Side-chain swaps in an antibody Fv against a DUF3127 protein

The target is a DUF3127 domain-containing protein from Bacteroidota.

Target sequence: METTAKLKKIFPIVTGQGKNGTWKKQELLFEIGGQYPKSLFGAIWGDKVDTTLLKEGNTLRLFFDIESREFNGRWYTDVKIWKLEPETGSTSSPLQDSPPVSDVAPDDLGYDPMDPLPF

Starting Fv: VH: QVQLVQSGAEVKKPGASVKLSCKASGFISRYNLISWVRQAPGQGLEWMGEIDLNSGGTNYAQKFQGRVTITADTSTSTAYMELSSLRSEDTAVYYCARLQMYFYADSSHPDGVYFDSWGQGTLVTVSS VL: DIQMTQSPSSLSASVGDKVTITCHASQGISDLLAWYQQKPGKAPKPLIYAADILLSGVPSRFSGGGSGADYTLTISSLQPEDFATYYCQQLYNLPYTFGQGTKVEIK

All structures and binding changes here are computed predictions, unconfirmed by measurement.

Variant 1. H:Y102F and H:A105P change CDR-H3 (H: and L: mark the antibody chains, each numbered sequentially; target residues have no prefix). H:Y102 packs against W23, and H:A105 makes a backbone hydrogen bond to K80. Predicted binding is stronger than at the start, so this becomes the reference, the design to beat. H:F102 only grazes W23, while H:P105 keeps the bond and reaches W45. Proline may add packing and stiffen the loop, though neither swap is tested alone.

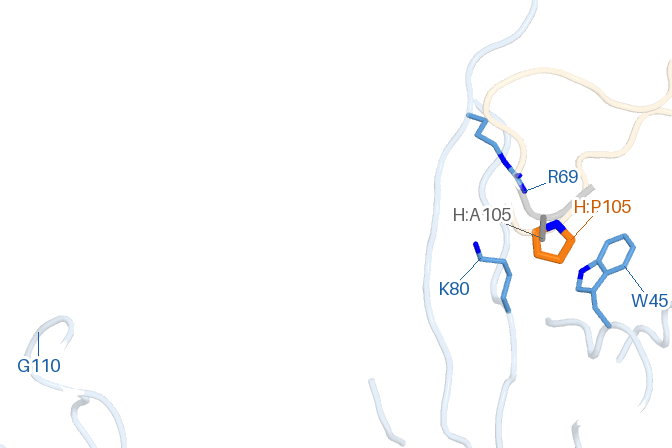
H:A105P beside W45, R69 and K80, with the old side chain gray, the new one orange and target residues blue. Dashes in these pictures mark polar contacts in a single prediction; the text counts only contacts that most of the models share.

Variant 2. H:R30T, H:M101I, H:P105E and L:L94Y replace residues that pair with E27 and D78, touch Y76, cover W45 and brush N72, respectively. The predicted hold is neither tighter nor looser, so the reference stays. H:T30 gives up the salt bridges, H:E105 gains one with K48, H:I101 adds F71, and L:Y94 packs against N72. Gains and losses may cancel.

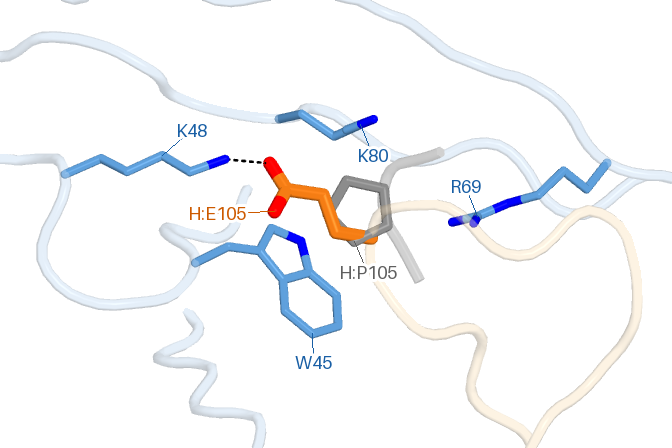
H:P105E with W45, K48, R69 and K80.

Variant 3. H:F27T and H:F102P remove rings that rest on F11 and graze W23. The pair weakens predicted affinity and is dropped. H:T27 still meets F11, and H:P102 bonds to R69 through its backbone, but the pose shifts, costing the H:Y31–D78 and H:S107–R69 hydrogen bonds. Proline here may distort CDR-H3.

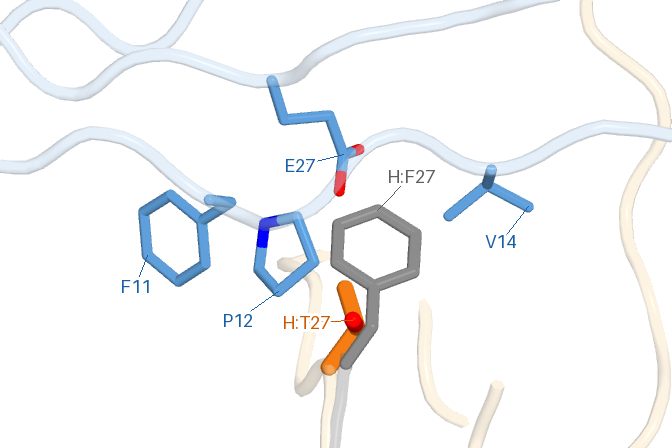
H:F27T with F11, P12, V14 and E27, the old binder overlaid on the new pose.

Variant 4. H:Y31R and H:Y104F replace tyrosines that hydrogen-bond to D78 and W23, respectively. The change helps predicted binding and gives a new reference. H:R31 forms a salt bridge with D78 and still lies against Y76. H:F104 packs on W23 and W45 as before. Charge pairing may help, and the tryptophans seem to need only the ring.

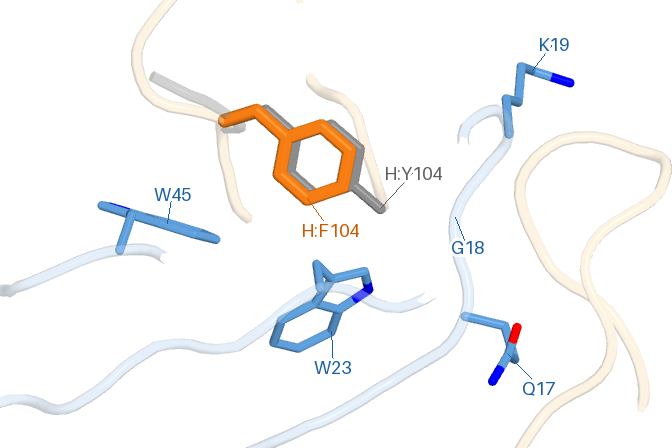
H:Y104F with K19, W23 and W45.

Variant 5. H:R31M and H:D52Y remove salt bridges to D78 and R74, H:P105I replaces the proline on W45, and L:L91F enlarges a residue skimming F71 and N72. This binder will likely bind far worse and is discarded. No reliable pose emerges, so new contacts cannot be read. Losing both charge pairs is a plausible cause.

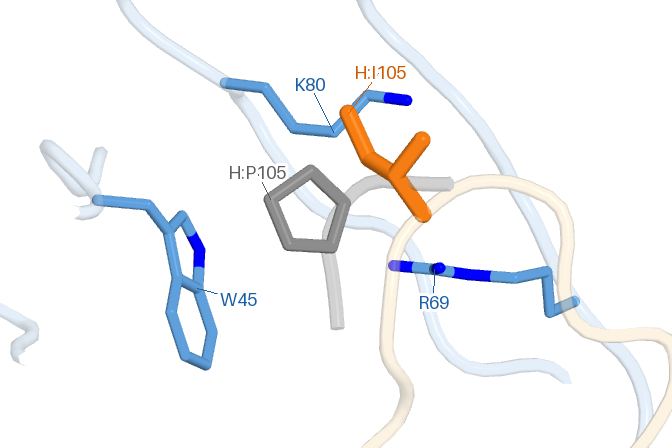
H:P105I with W45, R69 and K80, the variant overlaid on the earlier pose.

Variant 6. H:R30Y, H:L33F and H:V113T alter contacts with F41, T77 and D78, with R74, and with F71, respectively. Modelled binding is weaker than that of the reference, which stands. In a shifted pose, H:Y30 retains only F41, H:F33 hardly reaches R74, and H:T113 leaves F71. H:D52 and H:G57 also release R74, suggesting that a ring at H:33 disturbs that site.

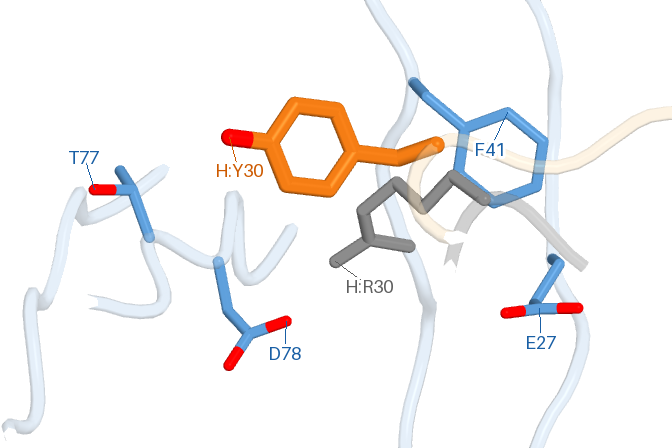
H:R30Y with E27, F41, T77 and D78.

Variant 7. H:F104Y and L:L32Q add polarity to side chains lying on W23 and W45, and on F71. The predicted hold is looser, and neither is kept. The pose moves, H:Y104 trades the tryptophans for the target's A105, and L:Q32 loses F71. These aromatic surfaces probably prefer nonpolar partners.

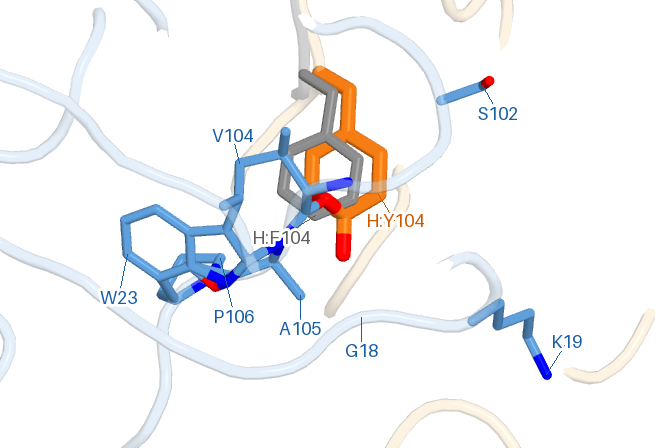
H:F104Y with K19, W23 and the target's A105, the old binder overlaid on the new pose.

Variant 8. H:R30A and H:R31H remove the arginines paired with D78, H:M101I changes a contact with F71 and Y76, and L:L54Y alters a residue with no steady contact. The set improves predicted affinity and becomes the reference. The pose adjusts, with H:A30 still on F41, H:H31 hydrogen-bonding to D78, and H:I101 holding both rings. L:Y54 remains uninvolved. The salt bridges appear dispensable, but the contacts do not explain the gain.

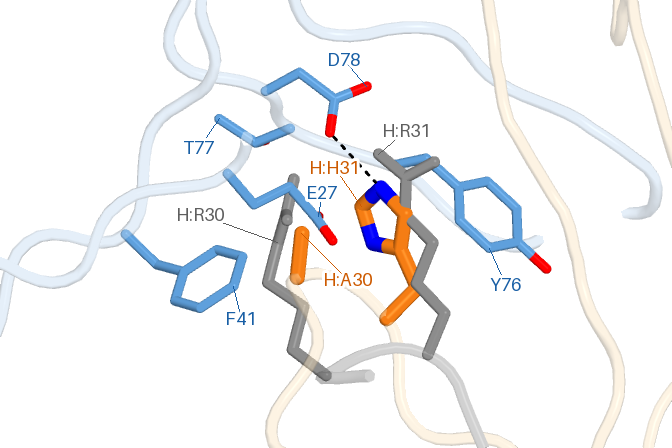
H:R30A and H:R31H with E27, F41, Y76, T77 and D78.

Variant 9. L:D31Q changes a residue that brushes K19, and L:A51S one without steady contact. The change is predicted to be neutral for binding, so the reference stays. Both new residues just skim K19, probably too lightly to matter.

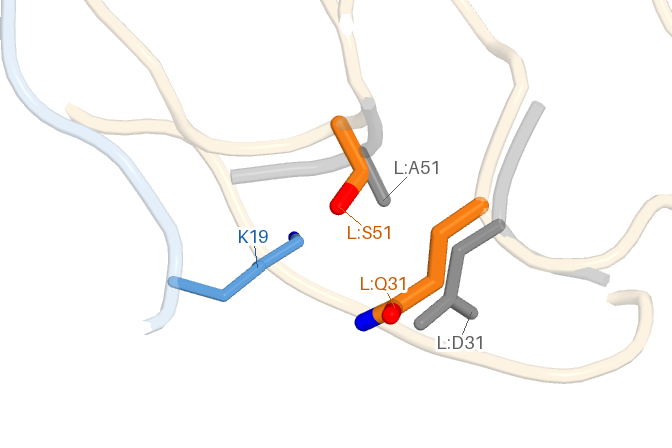
L:D31Q and L:A51S with K19.

Variant 10. H:L33I, H:S107T and L:D52R replace residues that pack on R74, bond to R69 through the backbone, and form a salt bridge with K19. This binder is expected to bind worse and is set aside. H:T107 keeps its bond, H:I33 moves to Y76, and L:R52 loses contact. Reversing the charge beside K19 is a likely cost.

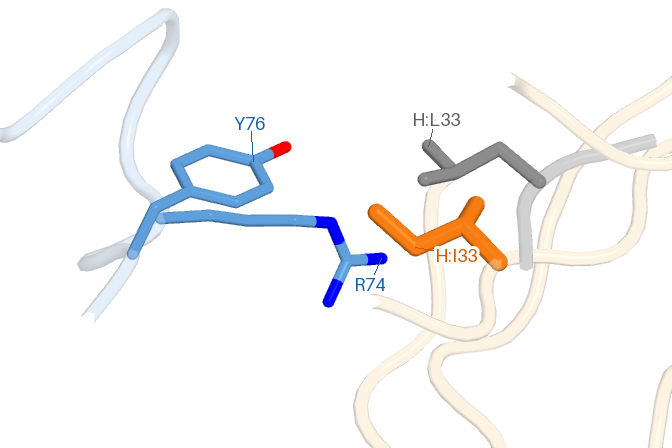
H:L33I with R74 and Y76.

Variant 11. H:I101L, H:F102I and H:F104Y change the CDR-H3 residues covering F71, Y76, W23 and W45, while L:Y96V removes a hydrogen bond to N72. Computed binding is far weaker than the reference's, so none is retained. The pose shifts, and H:L101 and H:Y104 keep their partners, but H:I102 and L:V96 disengage. These smaller side chains probably cannot reach.

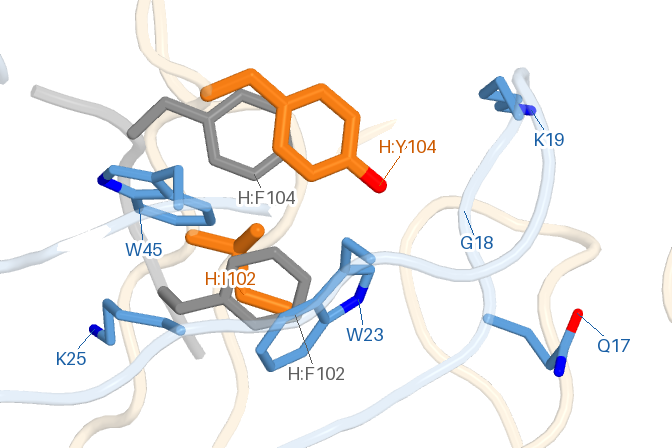
H:F104Y and H:F102I with W23, K25 and W45.

Variant 12. H:S55G and L:D31Q alter faint contacts with R74 and K19, and L:L32Y replaces the leucine on F71. The predicted hold is tighter, making this the reference. As the pose shifts, L:Y32 packs on F71, L:Q31 still brushes K19, H:G55 makes no steady contact, and H:G57 regains a backbone bond to R74. Since L:D31Q changed little in variant 9, ring-on-ring packing or a more flexible CDR-H2 seems the likelier explanation.

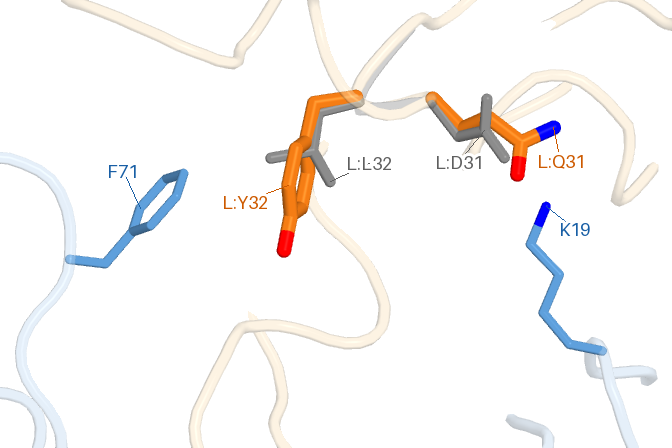
L:L32Y and L:D31Q with K19 and F71, the old binder overlaid on the new pose.

Variant 13. H:L33V shortens the residue on R74, and H:D111W enlarges one with no steady contact. The pair sharply weakens predicted affinity and is dropped. H:V33 only grazes R74 and Y76. H:W111 packs against R69, E70, F71 and Y76, but the pose moves and backbone bonds to E27, R69 and K80 break. Its bulk may displace CDR-H3.

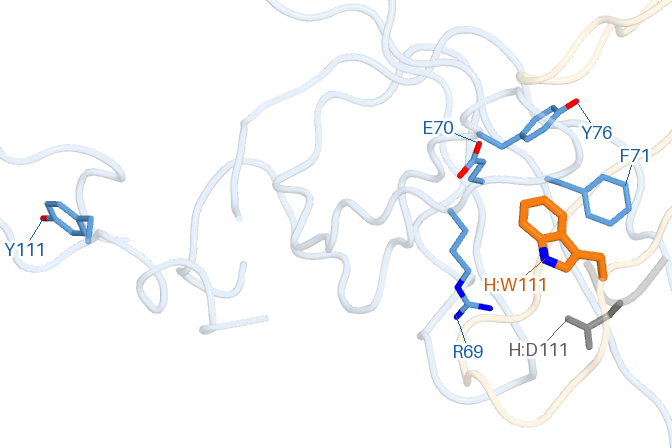
H:D111W with R69, E70, F71 and Y76.

Variant 14. H:L53I and H:G112D change residues lacking steady contacts, while L:D52Y replaces the partner of K19. The change greatly hurts predicted binding, and the reference stands. H:I53 stays uninvolved and H:D112 pairs with K25, but L:Y52 only skims Q17, G18 and K19, and the shifted pose separates H:D52 from R74. The new salt bridge apparently cannot compensate.

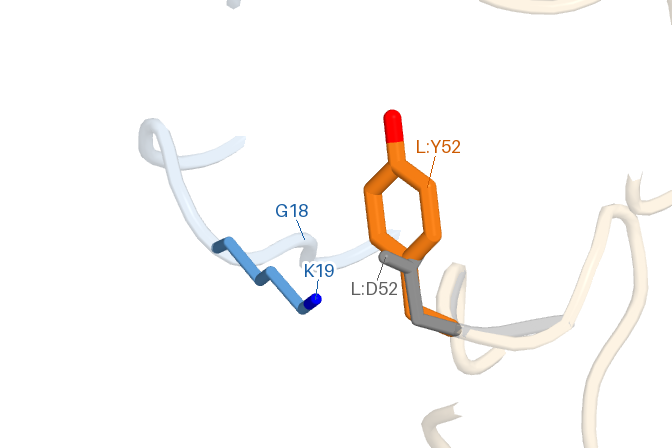
L:D52Y with G18 and K19, the old binder overlaid on the new pose.

Variant 15. H:T58I changes a residue grazing R74, H:D116Y one with no steady contact, and L:Y32K the ring on F71. This binder will likely bind much worse and is not kept. The heavy-chain swaps add no contacts of their own. L:K32 still touches F71, but the pose shifts and backbone bonds to E27, R69 and K80 disappear. Lysine may suit F71 poorly, or H:D116 may support the loop's base.

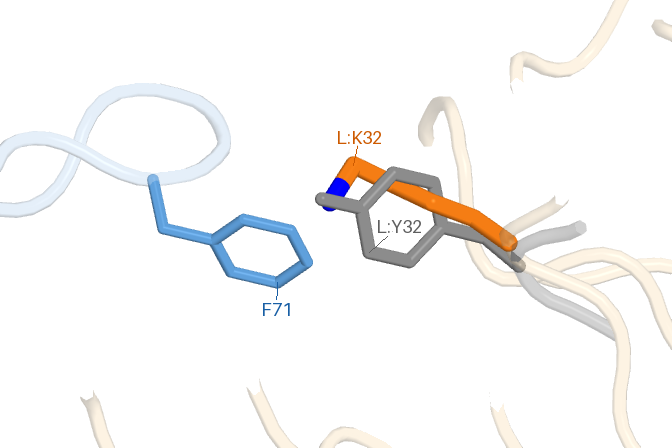
L:Y32K with F71.

Variant 16. H:I28F, H:H31Y, H:L33F and H:F102D replace residues on F11 and L117, on Y76, T77 and D78, on R74, and on W23, respectively. Predicted binding is far weaker than that of the reference, which stays. In a shifted pose, H:F28 only brushes F11 and F41, H:Y31 loses T77, H:F33 adds Y76, and H:D102 abandons W23 for a salt bridge with K25. Lost nonpolar packing probably outweighs that charge pair.

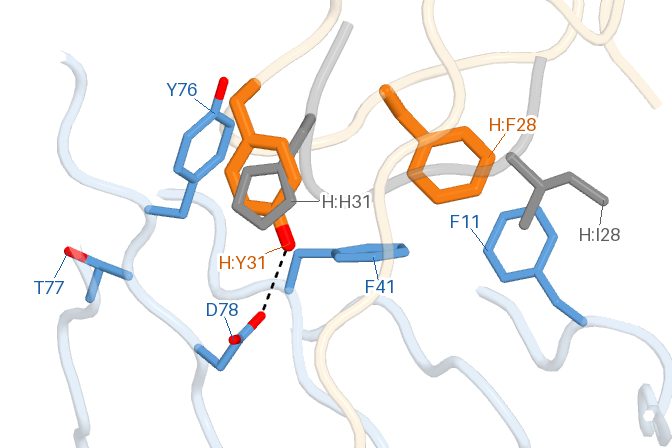
H:I28F and H:H31Y with F11, F41, Y76, T77 and D78, the old binder overlaid on the new pose.

The best design is variant 12, which builds on variants 1, 4 and 8. It has a confidently modelled interface and is predicted to bind far better than the start.

Final Fv: VH: QVQLVQSGAEVKKPGASVKLSCKASGFISAHNLISWVRQAPGQGLEWMGEIDLNGGGTNYAQKFQGRVTITADTSTSTAYMELSSLRSEDTAVYYCARLQIFFFPDSSHPDGVYFDSWGQGTLVTVSS VL: DIQMTQSPSSLSASVGDKVTITCHASQGISQYLAWYQQKPGKAPKPLIYAADIYLSGVPSRFSGGGSGADYTLTISSLQPEDFATYYCQQLYNLPYTFGQGTKVEIK

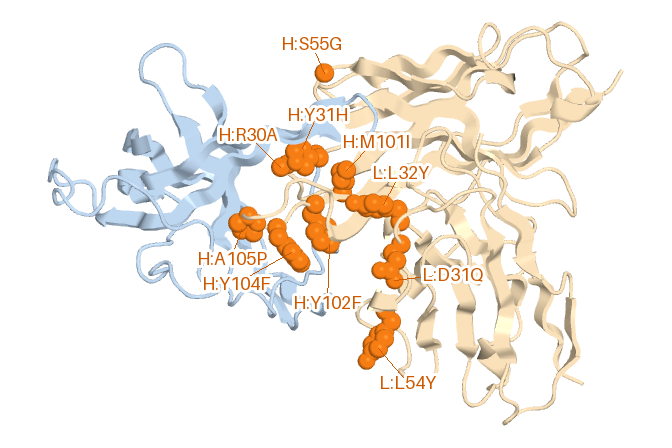
The final complex, target pale blue and binder pale orange, with side chains that differ from the start as orange spheres.

Because the swaps came in groups, individual preferences are inferences. The predictions favor nonpolar cover for the target's aromatic residues: phenylalanines at H:102 and H:104 for W23, H:F104 and H:P105 for W45, H:I101 for F71 and Y76, H:F103 for Y76, and L:Y32 for F71. H:I28 covers F11, and alanine at H:30 suffices for F41.

Around that core, they favor acids at H:50 and H:52 for R74 and at L:52 for K19, leucine at H:33, and hydrogen bonds from H:H31 to D78 and from L:Y96 to N72. They disfavor glutamine or lysine at L:32, nonaromatic residues at H:102, a return to tyrosine at H:104, and added bulk or charge that comes at the cost of the CDR-H3 backbone bonds to R69 and K80.